Tuning a minibinder against a Cro/C1-type helix-turn-helix protein

The target is a Cro/C1-type helix-turn-helix DNA-binding protein from Bacteroidota. The binding site lies in its C-terminal half, across helices and adjoining loops that mix hydrophobic and charged side chains. All structures and outcomes here were computed, and none was tested experimentally.

Target sequence: MFLANTVSKMKDIEEIEPTNIAKALGINHSRYIAKLNNPEEFKFKHIQGLANLLNIDIQIIIDVIKKELAQVKKKAR

Starting design, an 82-residue minibinder: MKFTKEEIAKALDKADEAGAELFKRRKGGEEEEDEEYEDIISEFKEAAEIIERAAKENGLSEEKKQYFKHVLELAKVRVEEL

This is the structural model for those sequences.
Amino acid sequence: MFLANTVSKMKDIEEIEPTNIAKALGINHSRYIAKLNNPEEFKFKHIQGLANLLNIDIQIIIDVIKKELAQVKKKAR
Amino acid sequence: MKFTKEEIAKALDKADEAGAELFKRRKGGEEEEDEEYEDIISEFKEAAEIIERAAKENGLSEEKKQYFKHVLELAKVRVEEL
């Protein structure tokens, strides 16, 4: 599948999987979009739900989040 | 020693919320050395300890053990100075 090789940040998921993920996770669409732009706000359960919906290892999503959080720290310096 | 499903769920939620708050405060440049900040660190550490022990001791499926391992890793990244 294409996702693990093309996703470098959480908001890329919306471009690759334009399905109604927010509804499937049980969260408001605007809150879901806010979490994609601020991945530190994703709850653990929603990360697991997202991995299940995308049929990928949760580690892939967590690795994307970790990389993005590290970039935020560098930028804030 | 075994934790109930409810205790584990509360620990996950607390580690999640406390870790996110600590990261947000550091990202936003807020005062990080007040007593509230230290209390949040303590709450995070307590919750993370429960999750870690549950992963080792509760007889969980391998899938749940891996889930706890991964979310603890993320939580530590949120709290650690990267």

The binder's first and third helices faced the site. Each variant was built on the working design, the best one so far.

When introduced into the starting design, L12R+L74V impaired predicted binding. Leu12, in the first helix, had only grazed target Phe44, while Leu74, in the third, had rested against target Phe44 and Ile65. The variant could not be placed reliably, but a shorter valine or a new charge near this greasy patch may have been responsible.

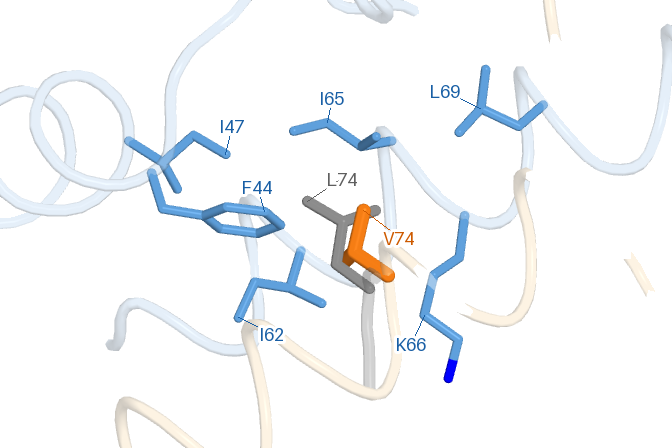
L74V near target Phe44, Ile47 and Ile65, with the old side chain in gray, the new one in orange and target residues in blue. Here and below, any dashes link polar atoms that lie close in one sampled model; the text follows the consensus of the predictions, so the two can differ.

Carrying D16F+F23H, the binder was predicted to bind far worse. In the first helix, Asp16 had hydrogen-bonded to the backbone of target Phe44, and Phe23 had lain against target Glu40, Leu69 and Val72. No dependable pose emerged. Phenylalanine cannot make that hydrogen bond, and histidine is more polar than the ring it replaced, so either could have hurt.

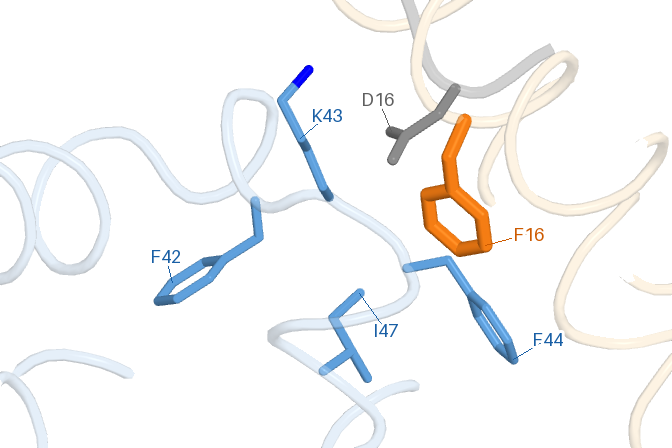
D16F beside target Phe42, Lys43, Phe44 and Ile47.

The A20Y+V71A variant was modelled as a weaker binder than the starting design. Ala20, in the first helix, had just brushed target Glu40, and Val71, in the third, had touched target Phe44. The pose was again uncertain, leaving open whether tyrosine crowded the interface or alanine left a gap.

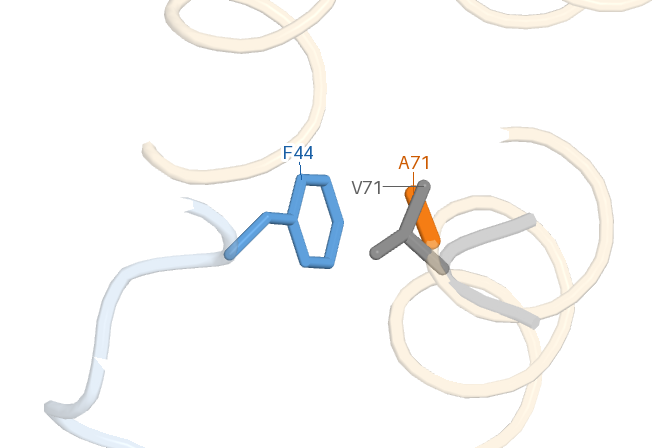
V71A beside target Phe44.

The predicted effect of K24R+V71A was favorable, and this became the working design. Lys24, in the first helix, had had no regular partner, whereas arginine formed a salt bridge with target Glu41. Ala71 still touched target Phe44, and binder His70 now reached it too. Since alanine was tolerated here, the tyrosine looked the likelier problem in the preceding variant.

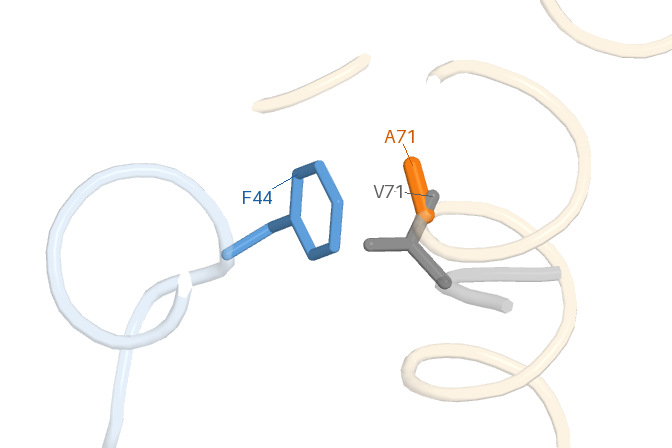
V71A and target Phe44 in the K24R+V71A variant.

Introducing Y67R+L74P severely impaired predicted binding. Both third-helix residues had contacted target Phe44, with Leu74 also reaching target Ile47 and Ile65. The model found no convincing arrangement. Proline tends to break a helix, and arginine put a charge beside an aromatic patch, both plausible costs.

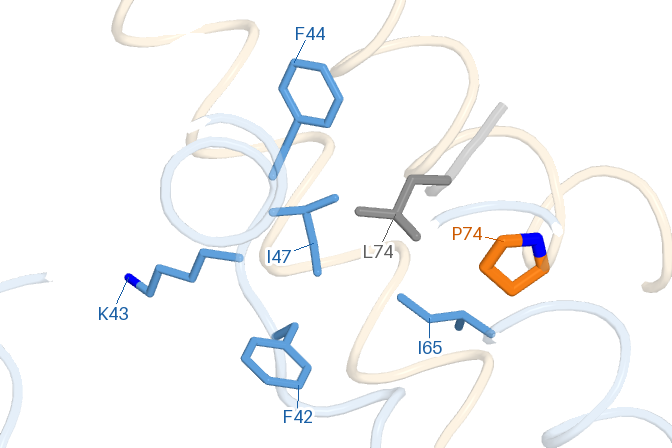
L74P, laid onto the earlier design's pose, near target Phe42, Phe44, Ile47 and Ile65.

With E57D+L74F, the binder was expected to bind better, and both changes were kept. Loop position 57 made no lasting target contact with either acid. Phe74 retained leucine's contacts with target Phe44, Ile47 and Ile65 and added target Phe42. The larger ring probably filled this hydrophobic hollow more completely, although it was not tested alone.

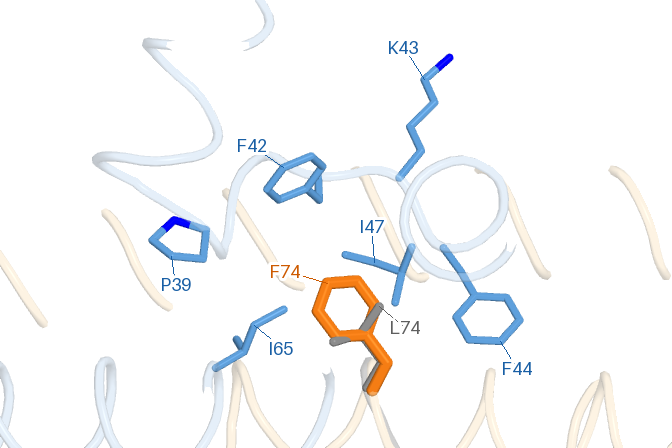
L74F among target Phe42, Phe44, Ile47 and Ile65.

The F74L+R78E variant was a much weaker binder in the predictions. Returning to leucine gave up target Phe42. A turn further along the helix, Arg78 had donated hydrogen bonds to the backbone of target Glu40 and Phe42. Glutamate could not replace them and brought a negative charge toward Glu40. Leucine had served in earlier designs, so I suspect the arginine's loss mattered considerably.

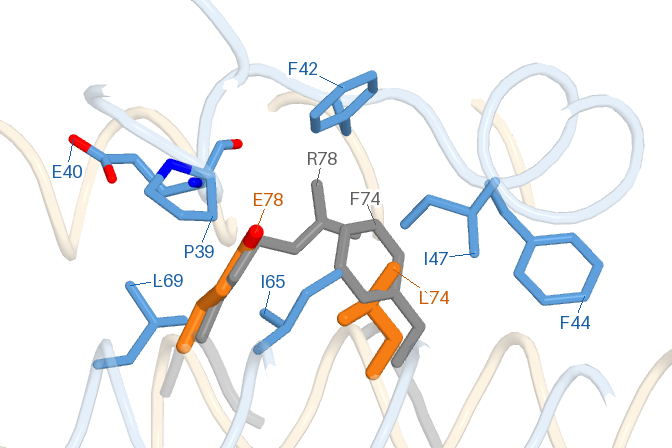
F74L+R78E near target Glu40, Phe42, Phe44, Ile47 and Ile65.

The computed effect of E31F+V77I was roughly neutral, and the working design stayed as it was. Loop residue 31 did not consistently reach the target before or after. In the third helix, Ile77 kept valine's contacts with target Ile65 and Lys66 and added a backbone hydrogen bond to target Lys73, without evident benefit.

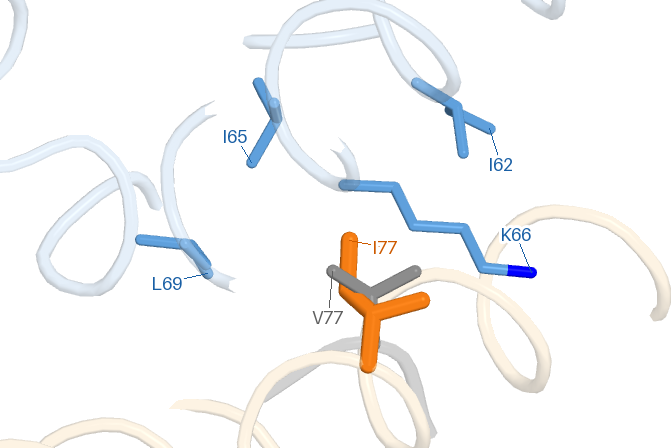
V77I near target Ile62, Ile65, Lys66 and Leu69.

Once introduced, D16E+Y67F weakened predicted binding. Glu16 preserved the hydrogen bond to the backbone of target Phe44, and Phe67 met target Phe44 and Gln48 just as tyrosine had. The contacts did not explain why lengthening the acid and removing the hydroxyl fared worse.

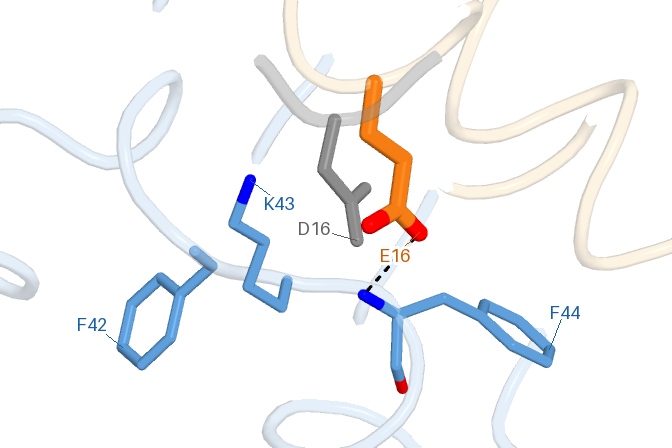
D16E beside target Phe42, Lys43 and Phe44.

Carrying F23I+E80W, the binder was predicted to bind about like the working design, which was retained. Ile23 kept target Glu40 but lost target Leu69 and Val72, while binder Arg26 picked up Val72 and moved away from the like charge of target Lys73, perhaps compensating. Position 80, in the tail, stayed clear of the target with either residue.

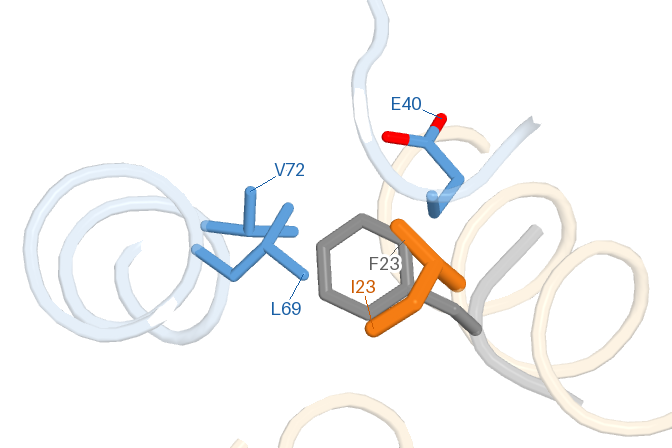
F23I near target Glu40, Leu69 and Val72.

The F23L+R24K variant came out as the weaker predicted binder. Leu23 held target Glu40 and Leu69 but not Val72, and Lys24 dropped the salt bridge to target Glu41. Isoleucine had just shed more contacts at position 23 without a net penalty, which pointed tentatively toward the loss of arginine.

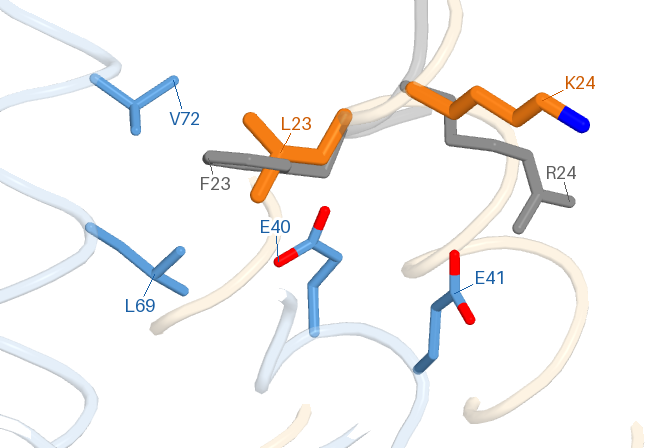
F23L+R24K near target Glu40, Glu41, Leu69 and Val72.

The modelled effect of F23L+Y67L was detrimental. Leu23 again missed target Val72, and Leu67 kept target Phe44 but no longer reached target Gln48. New polar contacts from binder His70 and Glu73 apparently did not make up for replacing both rings. Leucine at 23 had now appeared in two weaker variants, so it could not be cleared.

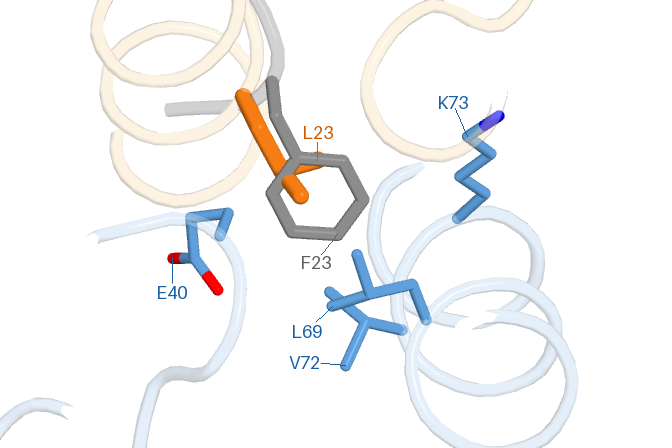
F23L near target Glu40, Leu69, Val72 and Lys73.

When introduced together, A20E+Y67F+A71E greatly impaired predicted binding. Ala20 had sat against target Glu41, and glutamate now put a like charge there while also touching target Glu40. Glu71 set another charge against target Phe44, and Phe67 kept tyrosine's partners. Repulsion and the cost of burying an acid were likely contributors.

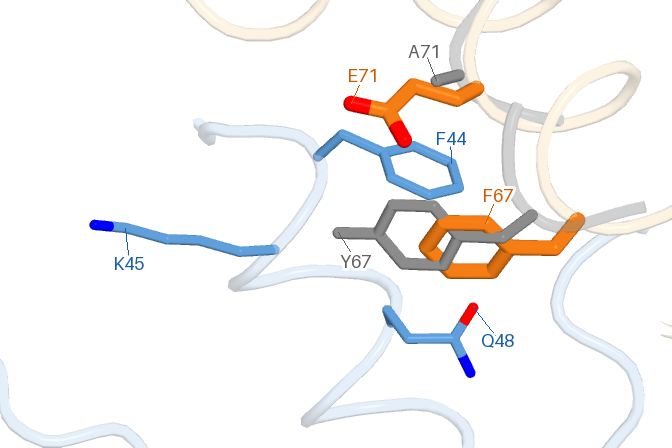
Y67F+A71E beside target Phe44, Lys45 and Gln48.

With H70M+E73Q in its third helix, the binder was expected to bind much as before, and neither change was kept. Met70 covered target Phe44, Ile58 and Ile62 as histidine had. Gln73 preserved the hydrogen bond to target Gln59 and removed a like-charge approach to target Asp63, but the pair brought no clear gain.

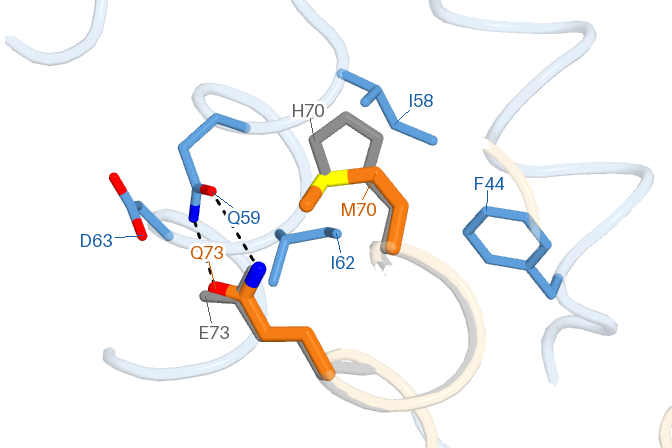
H70M+E73Q near target Phe44, Ile58, Gln59, Ile62 and Asp63.

The V77I+L82Q variant was the stronger predicted binder and became the working design. Ile77 touched target Ile65 and Lys66, as valine had. At the C-terminus, Gln82 reached target Ala70 where leucine had had no steady partner, and binder Arg26 no longer approached target Lys73. Because V77I had appeared in a neutral variant, the glutamine or the combination probably made the difference.

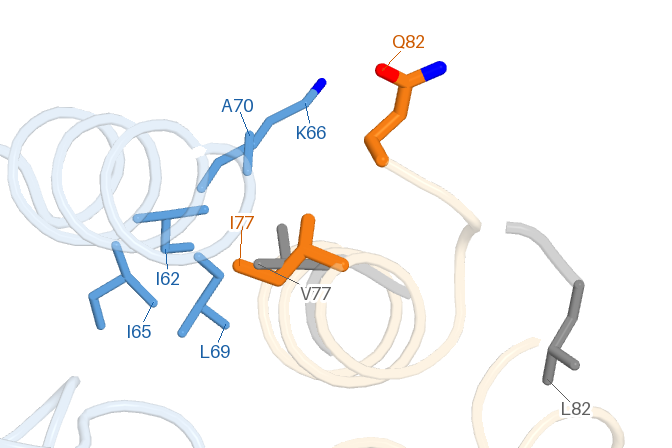
V77I+L82Q near target Ile65, Lys66, Leu69 and Ala70.

The predicted effect of E62A+F68Y was about neutral, leaving the working design unchanged. Neither third-helix position engaged the target before or after, which fitted the result.

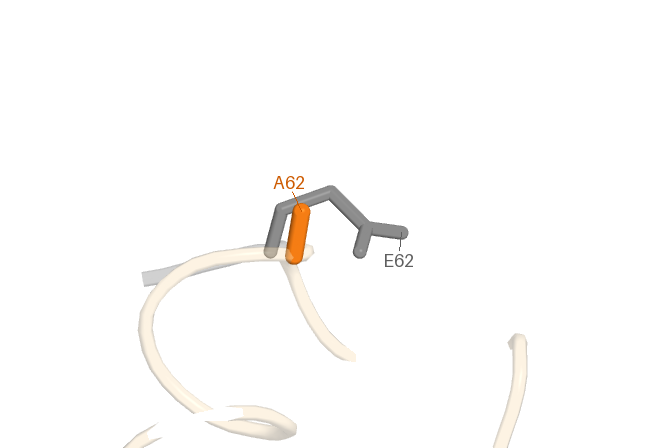
E62A, with no target residue close enough to be drawn.

Introducing G28A+E31F+F44Y improved predicted binding, and all were kept. Gly28, at the end of the first helix, had skimmed target Lys75, whereas alanine made no regular contact. Phe31 now lay against target Lys75 and Arg77, whose long side chains can accommodate a ring. Binder position 44, in the second helix, remained away from the target. Phe31 had found no partner earlier, so it may have needed the surrounding changes. The gain came despite Arg24 losing its salt bridge and Ile77 losing target Ile65.

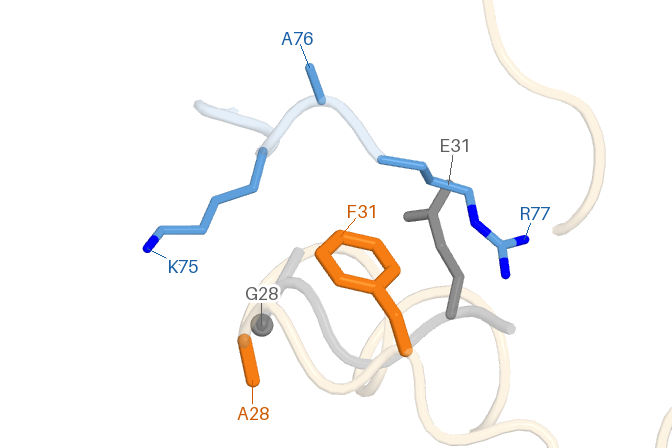
E31F+G28A near target Lys75, Ala76 and Arg77.

That variant was the best overall, with a confidently modelled interface and far better predicted binding than the start. It carried K24R+G28A+E31F+F44Y+E57D+V71A+L74F+V77I+L82Q.

Final design: MKFTKEEIAKALDKADEAGAELFRRRKAGEFEEDEEYEDIISEYKEAAEIIERAAKDNGLSEEKKQYFKHALEFAKIRVEEQ

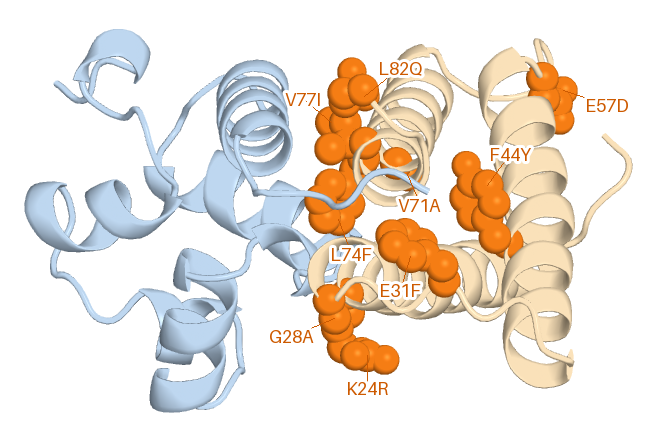
The final complex, with the target in pale blue, the binder in pale orange and side chains that differ from the start as orange spheres.

The predictions favored a binder that covered the hydrophobic patch around target Phe44. Binder position 74 did best with phenylalanine, reaching target Phe42, Phe44, Ile47 and Ile65. Around it, they favored tyrosine at 67, histidine or methionine at 70, a small uncharged residue at 71 and an aliphatic one at 77. At the rim, binder Asp16 and Arg78 hydrogen-bonded to the target's backbone, and either glutamate or glutamine at 73 met target Gln59.

Along the first helix, the predictions favored alanine at 20 and phenylalanine at 23, though isoleucine was tolerated there in one pairing. Arginine at 24 accompanied a gain, but its salt bridge did not persist. In the following loop, binder Phe31 and Glu33 engaged the target's basic tail, the latter pairing with target Arg77. The changes to avoid appeared to be acids facing target Glu40 and Glu41, charges against target Phe44, bulk at binder positions 16 and 20, and a smaller residue or proline at 74. Every change came with at least one other, so these individual preferences remain inferences.